# Designing a minibinder against shikimate kinase

The target, shikimate kinase from a Lachnospiraceae bacterium: MDKRKNIVLIGFMGCGKTTLGKKLSQKLKYNFIDTDRYIEHKEGTSIAQMFQDKGEAYFRDLEKNAVEILSKEGGNIIATGGGIIKNEENMCMLKKAGIIVYLKSTPEHIYRNIGDDVTRPLLQGDDKLSIIRRLMEERKSLYEKYADVTVCVHGGDVNHITEKIEREVNKYNEKDLHNTRAKS

The starting binder, 67 residues long: MRKLTERESNLAYQNLSELARLKQRYRRKVRERRAAGASEESLREAYREYRREYLRAYERFRARLAQ

Predicted structure:
Amino acid sequence: MDKRKNIVLIGFMGCGKTTLGKKLSQKLKYNFIDTDRYIEHKEGTSIAQMFQDKGEAYFRDLEKNAVEILSKEGGNIIATGGGIIKNEENMCMLKKAGIIVYLKSTPEHIYRNIGDDVTRPLLQGDDKLSIIRRLMEERKSLYEKYADVTVCVHGGDVNHITEKIEREVNKYNEKDLHNTRAKS
Amino acid sequence: MRKLTERESNLAYQNLSELARLKQRYRRKVRERRAAGASEESLREAYREYRREYLRAYERFRARLAQ
Repeated sequence: MDKRKNIVLIGFMGCGKTTLGKKLSQKLKYNFIDTDRYIEHKEGTSIAQMFQDKGEAYFRDLEKNAVEILSKEGGNIIATGGGIIKNEENMCMLKKAGIIVYLKSTPEHIYRNIGDDVTRPLLQGDDKLSIIRRLMEERKSLYEKYADVTVCVHGGDVNHITEKIEREVNKYNEKDLHNTRAKS
Repeated sequence: MRKLTERESNLAYQNLSELARLKQRYRRKVRERRAAGASEESLREAYREYRREYLRAYERFRARLAQ
């Protein structure tokens, strides 16, 4: 039985949630769980297939169920899917059961991680970097709203960033405990 | 510039996220095959599979965007 609070990673696609989450889980002896992969394994099919066959609402119900289950557990590093921040109830459950870490990046860093070896435009008239910049800007306030801790992840060594996440999480826990005792 | 609807924005994000996952899996597959001494033909097959998956994901996105 693991009593440690969860560490929940949120951030734009390509920011390193999986890589940093796995590294962090190894260092802290936490379990690593990717919510999208968790759902795919339970359903026996891909998310893309679920959207095609049963629609987005079906997937969002499965996502809610996964969040409910994981929020009753401890000792997990949870890498979240891209739409998780759009559901306030899910974010509320995750925040009660863990510390929300926003992995903040830049459009340029995301663009490099996603790659540009495909020439087809995502939307008519736009290049890939400008679309990424727009999508990131549209989501910035939601990430910031839910974050307990923000860590910049662009331009850094994975080991250094992992250590910074650990330090910021520890600092947040110490600060939260002192604030609660001061009010009592 | 034209502002995306919430639906268009969510679909674009989902498509980019899927493409990023496909590319990361492809890179990992290539790295593992090279370490195991795979032939150039085997590496080209991995690339062709990645390209097919990428194109299917893009076409699904375009179809949903047009709905």

The site lay mostly on the target's loops around F12, M13, G82 and G115 to L123, and on the helix bearing R134, L135, E138 and R139. The binder met it with two helices, the first facing target M13 and R139, the second running along target V118 to L123.

All structures and binding effects here were computed rather than measured, and they may be mistaken. A script chose the substitutions, all in the binder, and each design was built on and compared with the incumbent, the best design up to that point.

## 1. F61Y/R62Q

In the binder's second helix, F61 rested on target L122 and L123, while R62 only grazed L122. Replacing both was predicted to leave binding about the same, so the starting design remained the incumbent.

Neither new residue held a steady contact, although binder R21 now lay against target R37 and K23 hydrogen-bonded to the backbone of target R112. Gains elsewhere may have offset the lost packing.

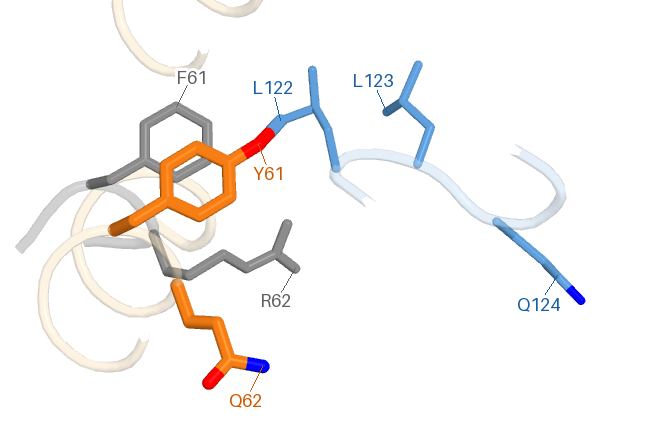
F61Y/R62Q beside target L122, L123 and Q124, with old side chains in gray, new ones in orange and target residues in blue. Each close-up shows one of several predicted models, with close polar atoms joined by dashes; the discussion ignores those that don't recur across predictions.

## 2. E6D/Y13R

Both positions lay in the first helix. E6 had no lasting contact, whereas Y13 packed against target F12, M13, G82 and R139 and hydrogen-bonded to the M13 backbone. This design was expected to be a weaker binder and was dropped.

It could not be placed on the target with confidence. Y13R was the likelier cause, since it removed an aromatic ring and brought a positive charge toward target R139, but E6D was not tested separately.

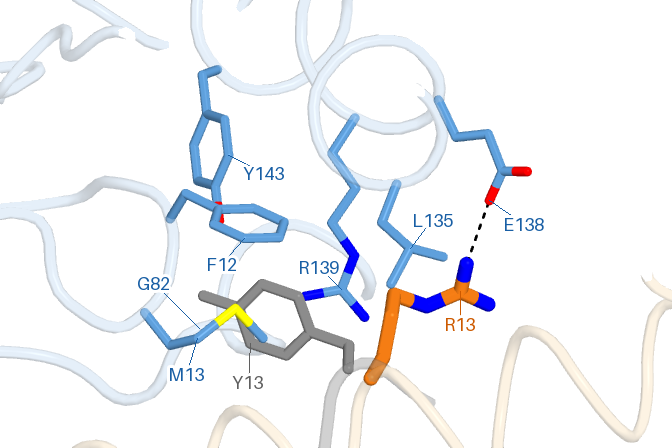
Y13R with target F12, M13, G82, L135, E138, R139 and Y143.

## 3. M1Q/L19E

M1, at the binder's N-terminus, leaned on target R134, and L19 in the first helix had no regular partner. The pair was predicted to improve binding, and this design became the incumbent.

Q1 only brushed R134, but E19 formed a salt bridge with target K128, and binder L16 gained packing on the same lysine. Turning an idle leucine into a complementary charge was the plausible source of the gain, though the substitutions were not separated.

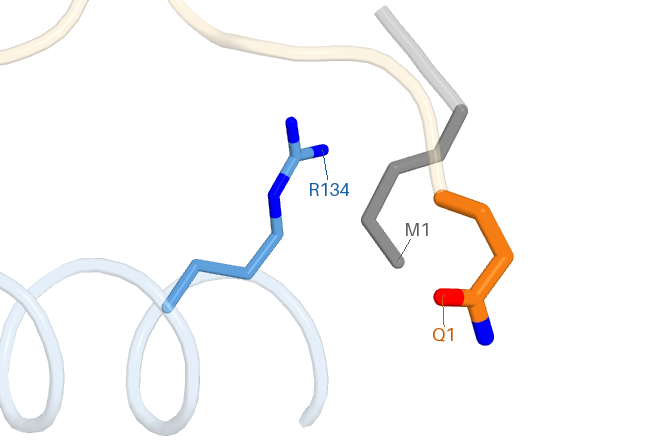
M1Q next to target R134.

## 4. Q14F/L16K

In the first helix, Q14 lay on target F51 and hydrogen-bonded to E56, while L16 nestled among target M13, L122 and K128. A much weaker binder was expected from this pair, and the incumbent stayed.

No reliable binding arrangement emerged. Lysine at position 16 would have pushed a charge into largely nonpolar surroundings, close to the like-charged target K128. The bulk of the new F14 could also have contributed.

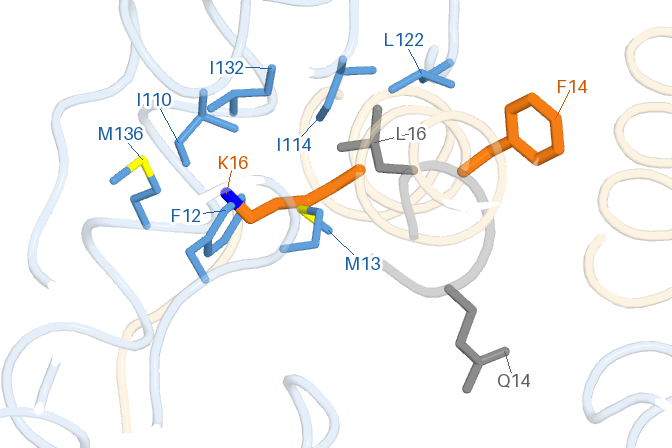
Q14F/L16K laid onto the incumbent's pose, with target F12, M13, I110, I114, L122, I132 and M136.

## 5. L4F

L4, in the N-terminal loop, touched target L123 and R134. Phenylalanine made no appreciable difference to predicted binding and was not kept.

F4 retained R134 and exchanged L123 for target I131, while more distant polar contacts lapsed, including the salt bridge from binder K23 to target D117. This spot seemed to accept either hydrophobic side chain.

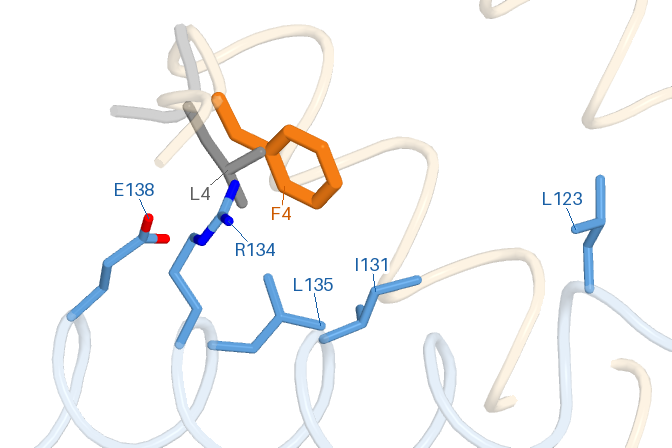
L4F with target L123, I131, R134, L135 and E138.

## 6. Q1E/S9A

The terminal Q1 was only in glancing contact with target R134, and S9 in the first helix hydrogen-bonded to target E138 and R139. These substitutions were predicted to impair binding and were discarded.

E1 stayed as loosely engaged as Q1, and A9 merely skimmed target L135 and E138. Binder L16 picked up packing on target I114 and I132, but this apparently did not compensate. Loss of the serine hydroxyl was the more likely cause.

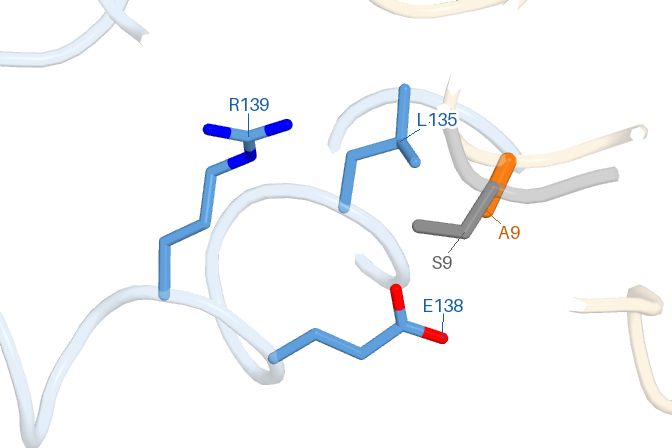
S9A with target L135, E138 and R139.

## 7. E8G/L55K

E8 in the first helix made no persistent contact, and L55 in the second packed against target R120. The prediction was that this pair would severely impair binding, so the incumbent stood.

The modelled complex was too uncertain to give contacts. Glycine tends to destabilize helices, and lysine would have replaced a nonpolar partner of target R120 with a repelling charge. Either could have been responsible.

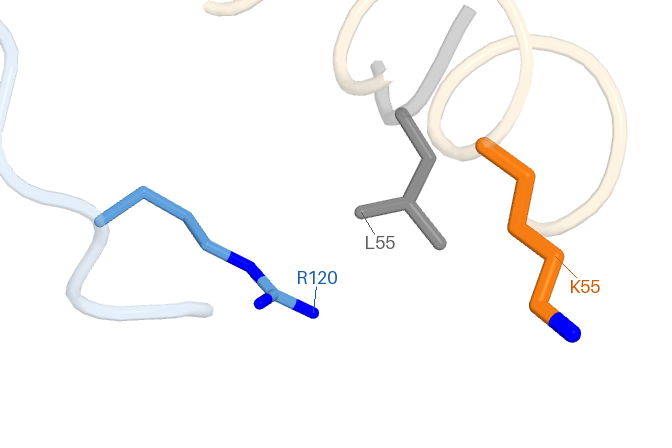
L55K laid onto the incumbent's pose, near target R120.

## 8. L16H/R51P

L16 sat against target M13, L122 and K128, and R51 in the second helix lay on target V118. The resulting design was expected to be a far weaker binder and was rejected.

Its position on the target could not be established. Like lysine in design 4, histidine put a polar group at position 16, suggesting a need for a hydrophobic residue there. However, proline within a helix breaks backbone hydrogen bonding and might have done the damage alone.

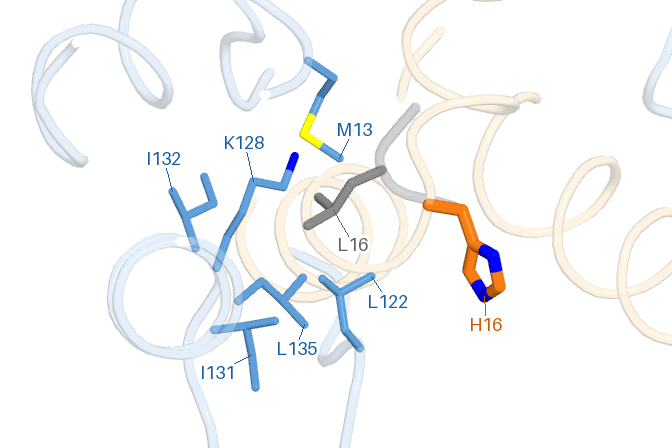
L16H laid onto the incumbent's pose, with target M13, L122, K128, I131, I132 and L135.

## 9. N10A/Y13W

N10 in the first helix hydrogen-bonded to target K86, and Y13 filled the space by target F12, M13, G82 and R139. Predicted binding was essentially unchanged, and neither substitution was carried forward.

A10 lost contact with the target. W13 packed on the same residues as tyrosine, without the hydrogen bond to the M13 backbone. Together with design 2, this suggested that aromatic packing mattered more than that bond.

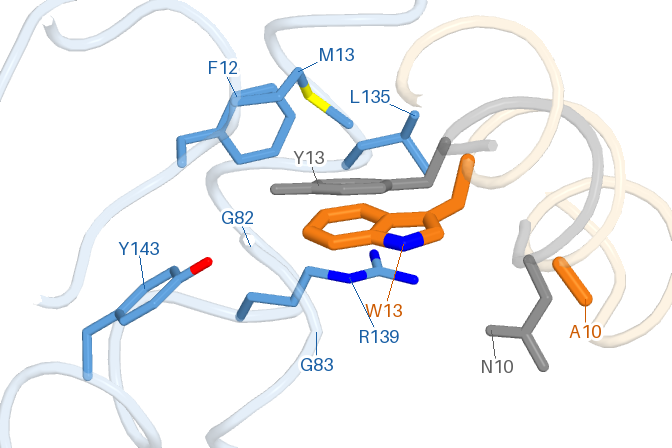
N10A/Y13W with target F12, M13, G82, G83, L135, R139 and Y143.

## 10. S9Y

S9, the hydrogen-bonding partner of target E138 and R139, was this time changed alone. Tyrosine was predicted to impair binding, so serine stayed.

Y9 packed on target L135 but made neither hydrogen bond. Its hydroxyl probably sat too far from the backbone to stand in for serine's. With the alanine of design 6, this pointed to a preference for a small polar side chain.

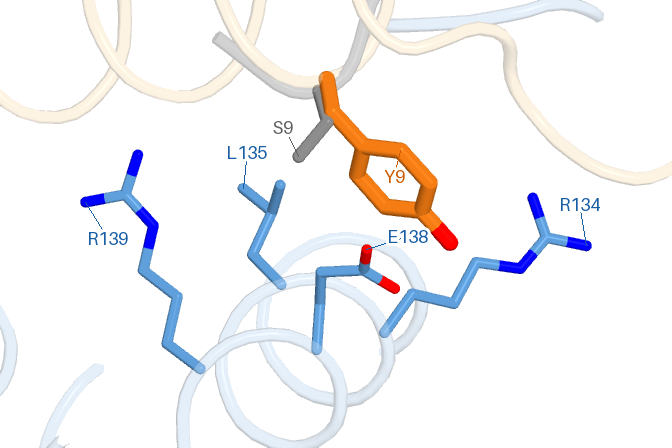
S9Y with target R134, L135, E138 and R139.

## 11. Q14M/A20L

Q14 contacted target F51 and E56, and A20, further along the first helix, touched target I114. This design was expected to be a stronger binder and took over as the incumbent.

Binder M14 kept the packing on F51 without the hydrogen bond to E56. L20 spanned target M13 and I114, and binder L16 also gained I114. Fuller coverage of this hydrophobic patch probably helped, although the share of each substitution was unknown.

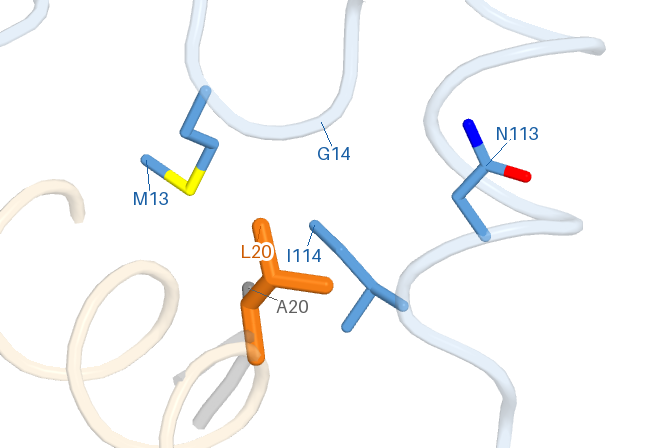
A20L with target M13, G14, N113 and I114.

## 12. E59R

E59 in the second helix had no steady partner on the target. Reversing its charge had no clear effect on predicted binding, and the incumbent was retained.

R59 found no partner either, so the position was probably too far from the target for its charge to matter.

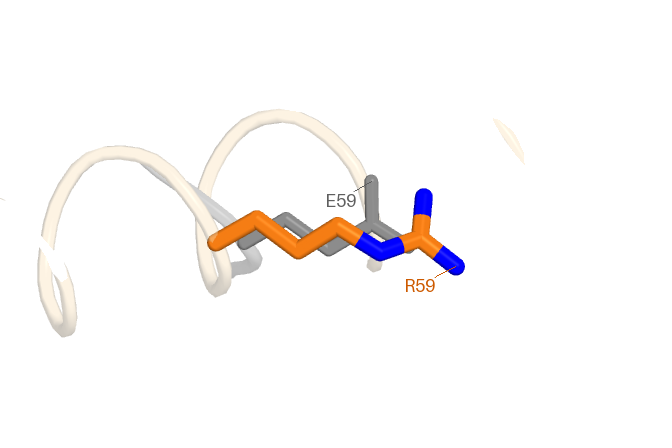
E59R, with no target residue near enough to be drawn.

## 13. Y13W/Y58M

Y13 packed on target F12, M13, G82 and R139. Y58, in the second helix, lay on target R120 and P121 and hydrogen-bonded to the P121 backbone. A weaker binder was expected, and the design was set aside.

W13 preserved the packing, but M58 made no stable contact. Binder R51 also lost target V118, and R62 lost a hydrogen bond to the backbone of target L122. Since W13 had been tolerated in design 9, the missing ring at position 58 was the likelier explanation.

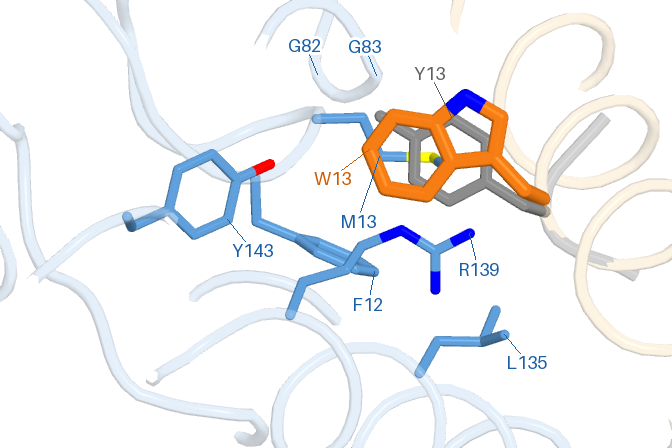
Y13W with target F12, M13, G82, G83, L135, R139 and Y143.

## 14. N10L

N10 supplied a hydrogen bond to target K86. With leucine in its place, predicted binding held level, and the incumbent did not change.

L10 packed on target F51 and E56 instead. Binder R2 gained a salt bridge with target D126 but also approached the like-charged R134. As in design 9, the bond to K86 looked dispensable.

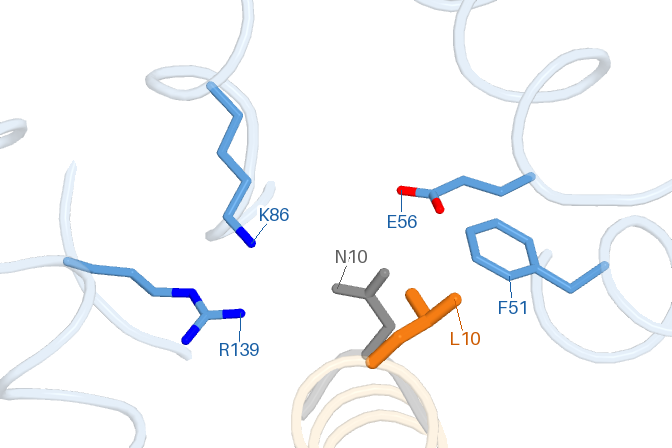
N10L with target F51, E56, K86 and R139.

## 15. Y54L/F61V

In the second helix, Y54 covered target V118 and R120, and F61 touched target L122. The smaller side chains were predicted neither to improve nor to impair binding, and were not adopted.

L54 packed on target D117 and V118, and V61 still reached L122. Binder Y58 and L65 gained L122 while L16 lost it. The packing seemed simply to redistribute, with neither ring essential.

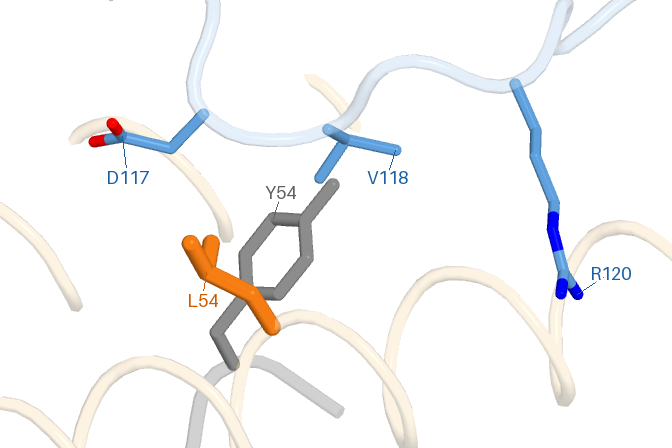
Y54L with target D117, V118 and R120.

## 16. Y58H/R62K

Y58 lay on target R120 and P121 and bonded to the P121 backbone, while R62 hydrogen-bonded to the backbone of target L122. This design was expected to bind about as well as the incumbent, which stayed.

Both hydrogen bonds disappeared, and K62 sat near the like-charged target R120, but H58 packed on R120 and L122. Given methionine's loss of contact in design 13, a flat ring appeared to be the useful feature at position 58.

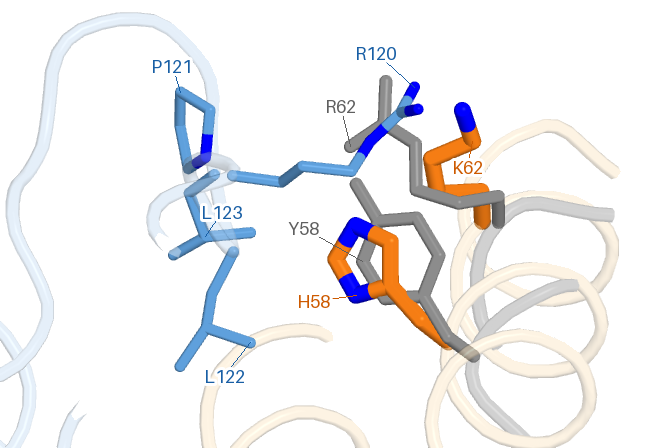
Y58H/R62K with target R120, P121, L122 and L123.

## 17. Y54V

Y54, resting on target V118 and R120, was here replaced alone. Valine was predicted to improve binding, making this design the incumbent.

V54 touched only V118, but binder R51 gained a hydrogen bond to the backbone of target D117, and Y58 gained packing on target L122. The compact side chain may have let the helix settle against this loop. The longer leucine of design 15, paired with F61V, had brought no such predicted benefit.

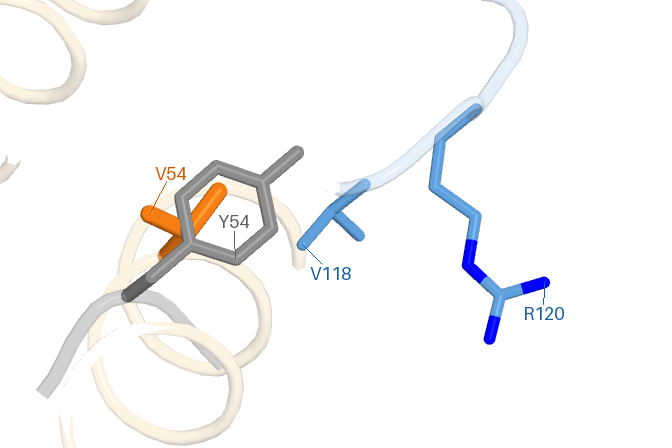
Y54V with target V118 and R120.

## The best design and what the target favored

The best design overall was design 17: QRKLTERESNLAYMNLSEELRLKQRYRRKVRERRAAGASEESLREAYREYRREVLRAYERFRARLAQ

It carried M1Q/Q14M/L19E/A20L/Y54V and was expected to be a far stronger binder than the starting design, with a confidently modelled interface.

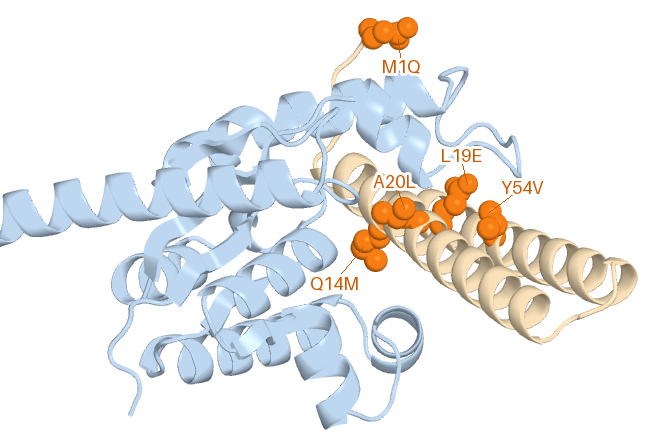
The whole final complex, with the target in pale blue, the binder in pale orange and side chains that differ from the start as orange spheres.

On the binder's first helix, the predictions favored a small hydrogen-bonding residue at position 9 for target E138 and R139, and an aromatic ring at 13 against target F12, M13 and G82. They also favored leucines at 16 and 20 over target M13 and I114, an acid at 19 opposite target K128, and methionine at 14 on target F51, though these were only tested in pairs. On the second helix, they favored a compact hydrophobic residue at 54 against target V118 and a ring at 58 along target R120 to L122. Binder positions 4, 10, 59, 61 and 62 tolerated the changes tried.

The predictions argued against replacing binder S9 with alanine or tyrosine, or Y58 with methionine. On the evidence of paired substitutions, they also disfavored polar residues at 16, positive charges at 13 or 55 facing the target's arginines, and glycine or proline within the helices.